Q: This site mixes exposed aromatic and small nonpolar side chains with charges of both signs. How can a small helical binder cover the greasy patches while accommodating the charges beside them?

A: Single and paired replacements let us examine that on an anti-anti-sigma factor from Nocardioides. Every structure and effect here is a computed prediction, judged at the interface, and none is a measurement.

Q: These are the sequences, with the minibinder serving as the initial reference.

Target: MQRNGIGLRQIKEEPEFWGTDGFRQEVRVGGGEEHAMDIITDGAVMVLQGDFDARSTFQVRDVLYGQLAAYGDVVVDLSGVTVVDMTALRLLAAASRRTAHDGHHLTLRDCSPIVRRMLHLSRLARVVELERVRASA

Starting binder: SEEEKEKKLLRKRIIALLGANAYKARNGNYDDDPEERLEAIKKAAEALKTMSKEQLEELLEKLKKQ

Folding the sequences together gives this model.
Amino acid sequence: MQRNGIGLRQIKEEPEFWGTDGFRQEVRVGGGEEHAMDIITDGAVMVLQGDFDARSTFQVRDVLYGQLAAYGDVVVDLSGVTVVDMTALRLLAAASRRTAHDGHHLTLRDCSPIVRRMLHLSRLARVVELERVRASA
Amino acid sequence: SEEEKEKKLLRKRIIALLGANAYKARNGNYDDDPEERLEAIKKAAEALKTMSKEQLEELLEKLKKQ
């Protein structure tokens, strides 16, 4: 049997994030059996995975404010967000206004069509900065 | 200088960790004013600028153990 499987998946906890990348944190929001969200920071990038709604927004705010104070310019990656509500969007908008006032940029990465529509309907799209979409290949 | 770059990195990590760990001290209480919260974090970041590299390293190590 020359090859019984395809290549291996890398295990996430592989190895030396500790000294080679930006500073990485994992924050579990929602606790218990009704886990709502994971927050992963890696330097100035903040990744949200799961439900971004009123249950998670308070803890997201704490992490986001720390990231903004630490790095100034922050990217919030929304690619893993499954649910969003207006409380979450208002947090992002308020943080964006404050960041811009300080001369820095809060950038949203990979907003879903639903998130983009909610930003537009709420008139918050003008307050946040969306990462530029690359031209179609 | 290289030491100044290292101190800046340490300060960033300390502030990021304070944000990531804030929930531990809140015990579910989020009644604070968001603007006051952000200002408090920024004041902490400013205070770190007076610390030596060794002080920053020691503080980071202690915060990681919380």

What happens with R13Y and L38D? The binder's Arg13, in helix 1, rests on the target's Phe23, and its Leu38, in helix 2, on Tyr65 and Arg98.

A: Predicted binding is greatly reduced, and no reliable bound arrangement emerges. Losing the long basic side chain or putting a carboxylate on a nonpolar patch could each be responsible.

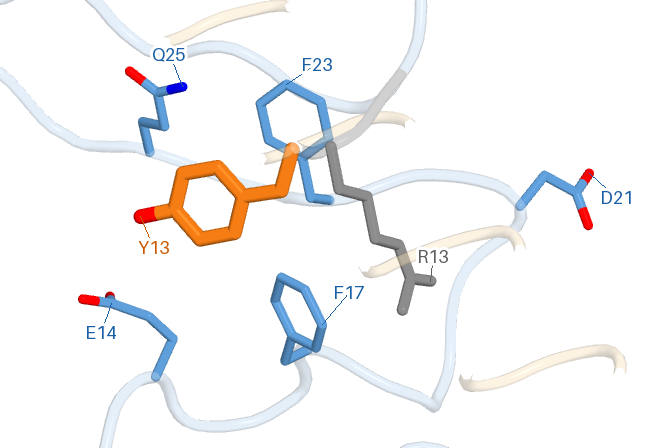
R13Y near the target's Asp21 and Phe23, with the old side chain in gray, the new one in orange and target residues in blue. The close-ups each come from a single predicted structure, whose polar contacts are dashed; the text follows the consensus of the predictions, so the two can differ.

Q: And Y23A? The binder's Tyr23, in helix 1, lies against the target's Val27 and Gln59.

A: Predicted binding is improved, and this mutant becomes the reference. Ala23 touches Gln59 and hydrogen-bonds to it through the backbone. The binder's Lys24 now reaches Val27, and its Arg26 shifts its packing from Asp62 to Phe58 and Gln59, while its Tyr30 slips away from Phe58. Removing the ring probably lets this stretch settle closer.

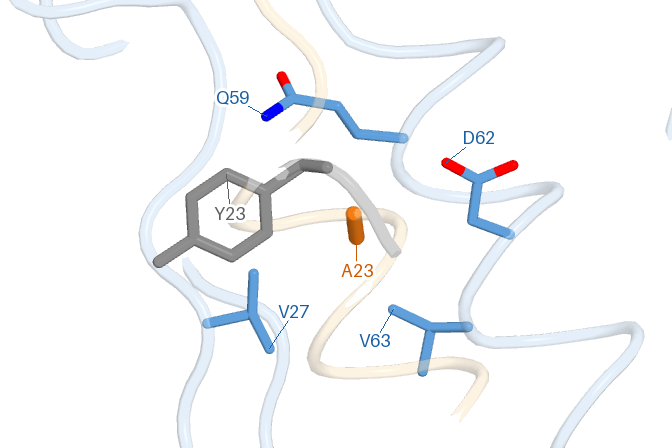
Y23A with the target's Val27, Gln59, Asp62 and Val63.

Q: What about I15E with A22I? In helix 1, Ile15 covers the target's Ala69 and Ala70, and Ala22 meets its Asp62.

A: The pair greatly reduces predicted binding. Both positions keep their partners, and Glu15 adds a hydrogen bond to Ala70's backbone, but the binder's Asp32 loses a backbone hydrogen bond to the target's Arg61. A charge against alanines may be costly, as may a branched hydrocarbon against a carboxylate; neither is tested alone.

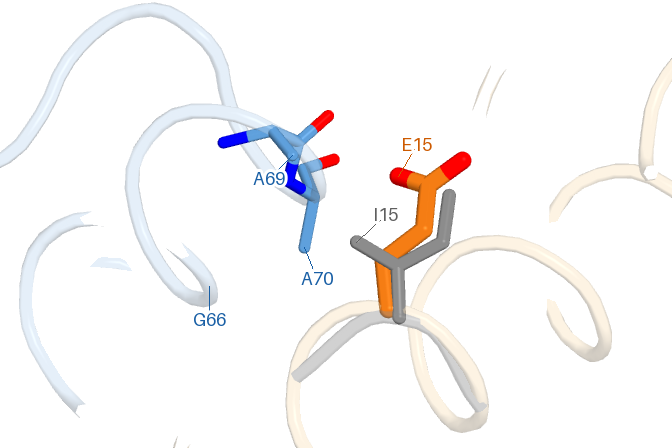
I15E with the target's Gly66, Ala69 and Ala70.

Q: How do R26K and D31A fare in the binder's loop? Arg26 touches the target's Phe58 and Gln59 and forms a salt bridge with Asp62, close to the like-charged Arg61. Asp31 touches Phe58 and pairs with Arg61.

A: Predicted binding is essentially unchanged. Lys26 reproduces the arginine's contacts, and Ala31 stays on Phe58 without the salt bridge. Lysine apparently serves at 26, and the charge at 31 seems dispensable.

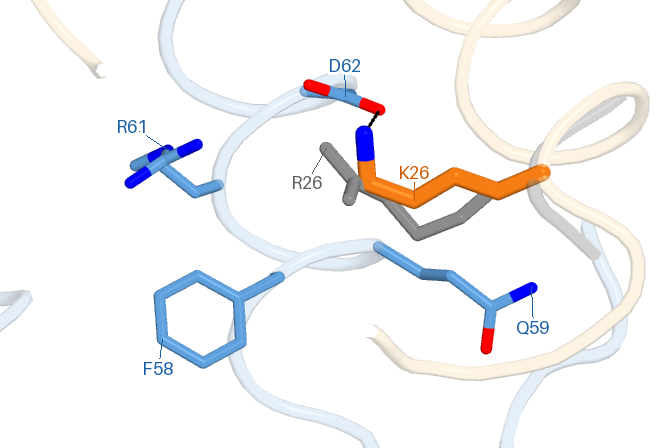
R26K with the target's Phe58, Gln59, Arg61 and Asp62.

Q: What does R13K do, where the binder's arginine lies on the target's Phe23?

A: It leaves predicted binding about the same. Lys13 still lies on the ring, plausibly because it too offers a long hydrocarbon stem. Elsewhere, the binder's Asn29 touches the target's Ser56 and hydrogen-bonds to the backbones of Ala54 and Phe58, with no net benefit.

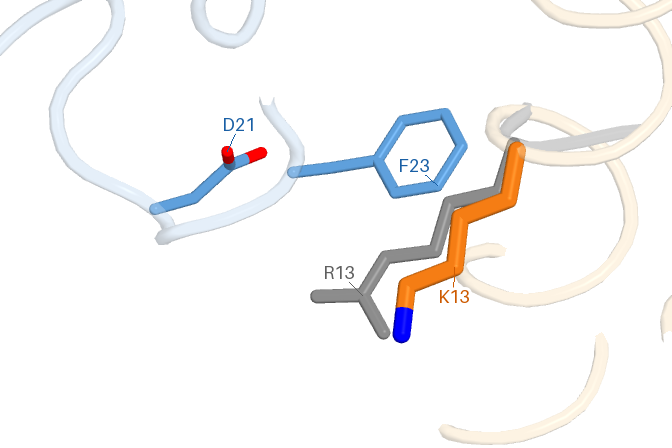
R13K with the target's Asp21 and Phe23.

Q: And A23E, where the binder's alanine touches and hydrogen-bonds to the target's Gln59?

A: Here predicted binding is sharply reduced. Glu23 touches Gln59, but the backbone hydrogen bond disappears, along with the packing that Lys24 and Arg26 gained from Y23A. A new salt bridge from the binder's Arg13 to the target's Asp21 does not compensate. Since alanine outperforms both tyrosine and glutamate, space is probably tight, and the nearby Asp62 may also repel an acid.

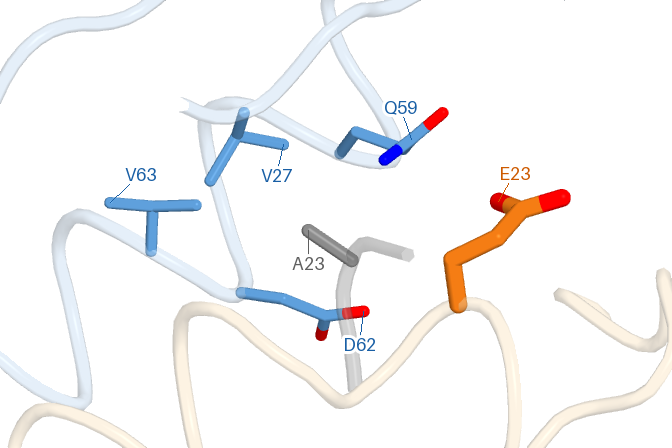
A23E with the target's Val27, Gln59, Asp62 and Val63.

Q: What of K24H with K64N? Lys24, in helix 1, rests on the target's Val27, and Lys64, in helix 3, only grazes its Phe23.

A: Predicted binding is reduced. His24 keeps Val27, and Asn64 has no lasting partner. Although helix 1 gains some packing, the binder's Ile41 leaves the target's Tyr65, and the backbone hydrogen bond between Asp32 and Arg61 goes. The binder may shift slightly, but neither replacement can be singled out.

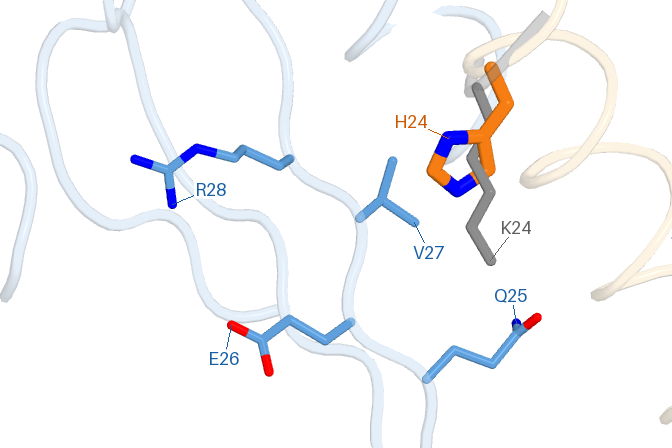
K24H with the target's Gln25, Glu26, Val27 and Arg28.

Q: E35K reverses a charge in helix 2, where Glu35 pairs with the target's Arg98. What follows?

A: There is no appreciable change in predicted binding. Lys35 makes no steady contact, while the binder's Asn29 gains the same interactions as with R13K. The salt bridge may be worth little because water competes for exposed charges.

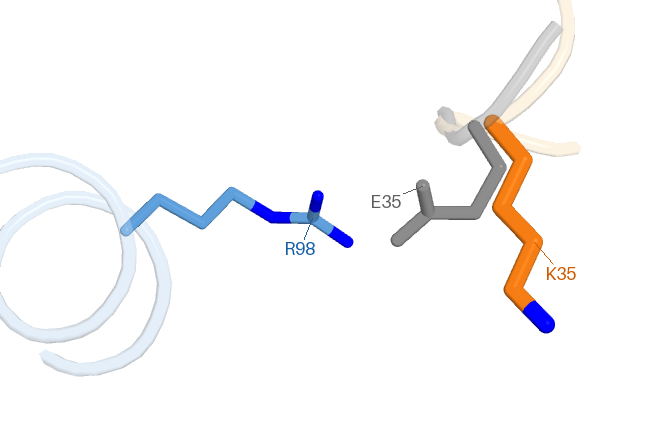
E35K with the target's Arg98.

Q: What about R13V, at the binder's contact with the target's Phe23?

A: Predicted binding is drastically reduced, with no dependable placement of the binder. Given that lysine is tolerated, this position likely needs length, positive charge or both. Valine has neither, and its branching also suits helices poorly.

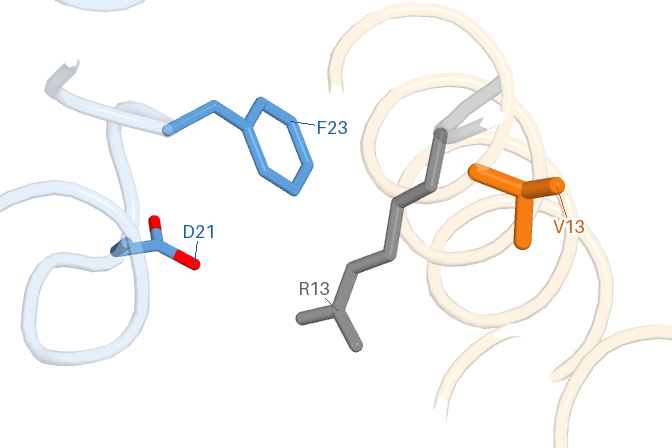
R13V with the target's Asp21 and Phe23.

Q: And N29F with E35D? The loop's Asn29 just brushes the target's Phe58, and Glu35 pairs with its Arg98.

A: This mutant's predicted binding is much like the reference's. Asp35 retains the salt bridge, and Phe29 finds no stable partner. An added ring presumably offers little unless it is held against the target.

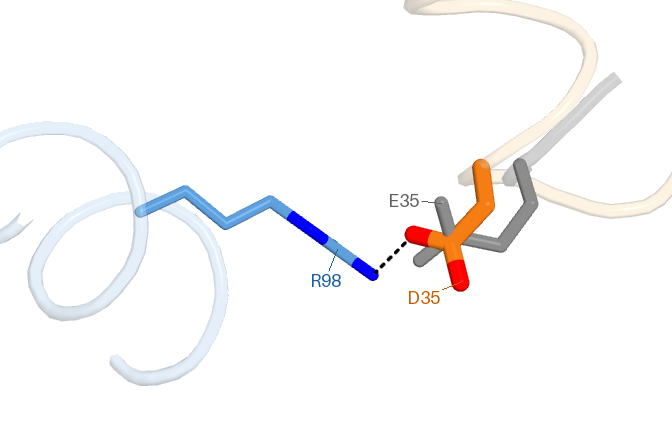
E35D with the target's Arg98.

Q: What does A22S do, where the binder's alanine sits against the target's Asp62?

A: Predicted binding stays level. Ser22 keeps the contact and hydrogen-bonds to Asp62, a gain that may merely repay the cost of displacing water.

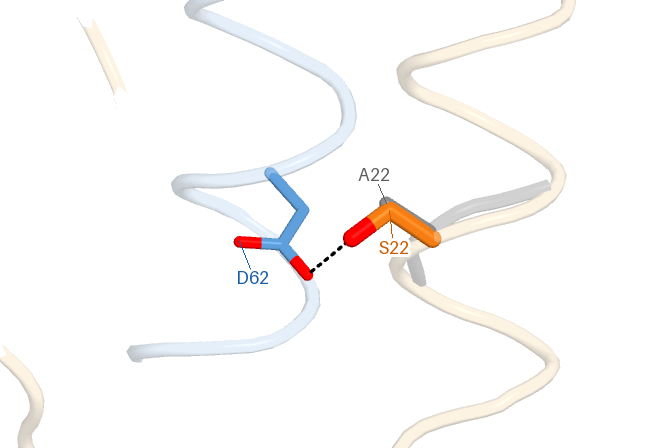
A22S with the target's Asp62.

Q: How about I15W with K24Y? Ile15 covers the target's Ala69 and Ala70, and Lys24 its Val27.

A: Together they severely reduce predicted binding, and the complex cannot be modelled with confidence. Either ring might crowd helix 1 away from the target, though no trustworthy contacts are available to show it.

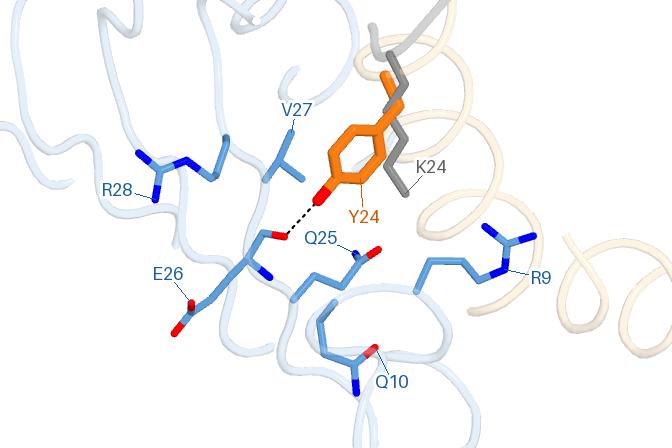
K24Y with the target's Gln25, Glu26, Val27 and Arg28.

Q: And A20I with L38F? Ala20, in helix 1, scarcely reaches the target's Val27 and Val63, while Leu38 in the current reference touches Arg98.

A: Predicted binding is improved, so both replacements join Y23A in the reference. Ile20 packs against Gln25 and Val63, and Phe38 spans Tyr65 and Arg98. The binder's Ile41 also meets the target's Ala69, and its Lys42 pairs with Asp102. Isoleucine probably fills spare room, and a phenyl ring suits aromatic and arginine neighbours, but their separate contributions are unknown.

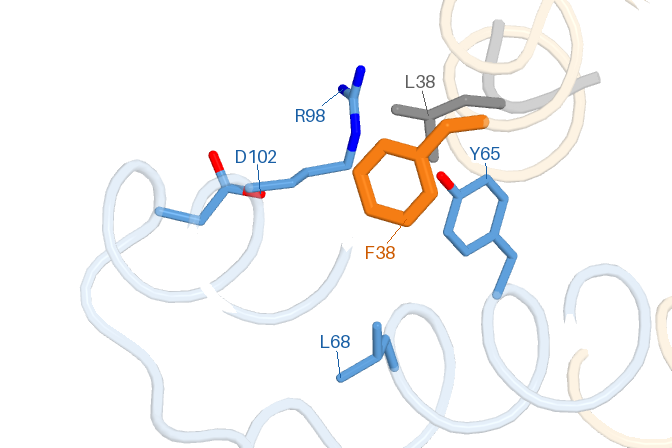
L38F with the target's Tyr65, Leu68, Arg98 and Asp102.

Q: What happens with I20P and K42A? Ile20 contacts the target's Gln25 and Val63, and Lys42, in helix 2, pairs with its Asp102.

A: The result is reduced predicted binding. Pro20 keeps those neighbours, but Ala42 loses the salt bridge. Despite new packing elsewhere, Ala23's hydrogen bond to Gln59 and Ile41's contact with Ala69 vanish. Proline lacks the amide hydrogen a helix uses and may distort helix 1, though the lost charge could matter too.

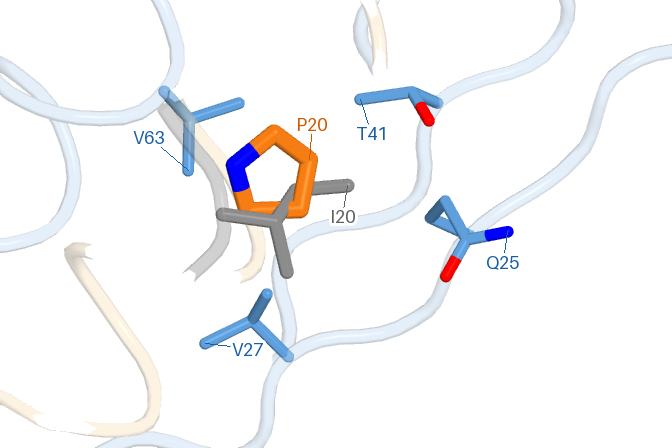
I20P with the target's Gln25, Val27, Thr41 and Val63.

Q: And I15M with L17I in helix 1? Ile15 lies on the target's Ala69 and Ala70, and Leu17 on its Phe23 and Gln25.

A: Predicted binding is practically unchanged. Met15 covers the same alanines, while Ile17 keeps Phe23 but loses Gln25. The binder's Ala16 reaches Phe23, and its Glu35 parts from Arg98. Nonpolar side chains of similar size appear interchangeable here.

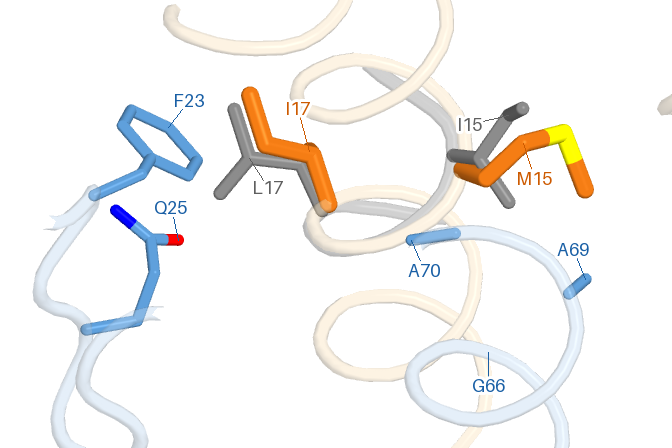
I15M and L17I with the target's Phe23, Gln25, Gly66, Ala69 and Ala70.

Q: What about Y30K, in the loop, where the tyrosine only skims the target's Phe58?

A: It makes no real difference to predicted binding. Lys30 has no steady contact, which suggests that the ring contributes little in this reference.

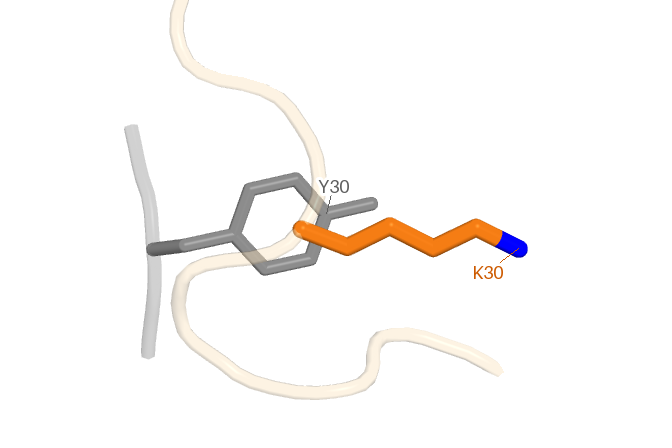
Y30K, with the old binder overlaid on the new pose and no target residue near enough to draw.

Q: And K5R in helix 1 with E39K in helix 2? Neither original residue touches the target consistently.

A: Predicted binding holds steady. Neither new side chain engages the target, probably because both face solvent, although the binder's Asn29 now touches Phe58.

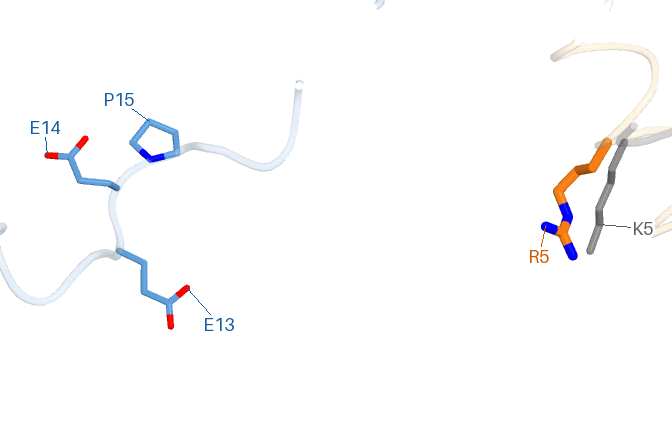
K5R with the target's Glu13, Glu14 and Pro15.

Q: Which design comes out best overall?

A: The one carrying A20I, Y23A and L38F. Its predicted binding is improved over the start, and its interface is modelled confidently.

Final binder: SEEEKEKKLLRKRIIALLGINAAKARNGNYDDDPEERFEAIKKAAEALKTMSKEQLEELLEKLKKQ

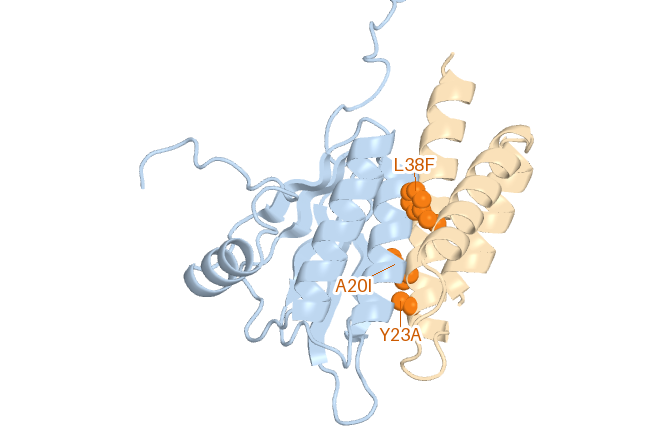
The final complex, with the target pale blue, the binder pale orange and side chains that differ from the start as orange spheres.

Q: What does this target want from a binder?

A: The predictions favor a closely fitted helix 1: arginine or lysine at 13 over the target's Phe23, medium-sized nonpolar residues at 15 and 17, and small ones at 22 and 23, especially alanine at 23 beside Gln59. They also favor Ile20 against Gln25 and Val63 together with Phe38 against Tyr65 and Arg98, supported by Ile41 on Ala69.

Among the binder's charges, the best model keeps Arg26 and Arg37 at the target's Asp62, Asp32 at Arg61 and Lys42 at Asp102, though none is tested alone. The salt bridges from positions 31 and 35 appear optional.

The clearest things to avoid are valine at 13 and glutamate or tyrosine at 23. Tyrosine at 13, glutamate or tryptophan at 15, proline at 20, isoleucine at 22, rings at 24 and aspartate at 38 are also suspect, but each appears only alongside another replacement.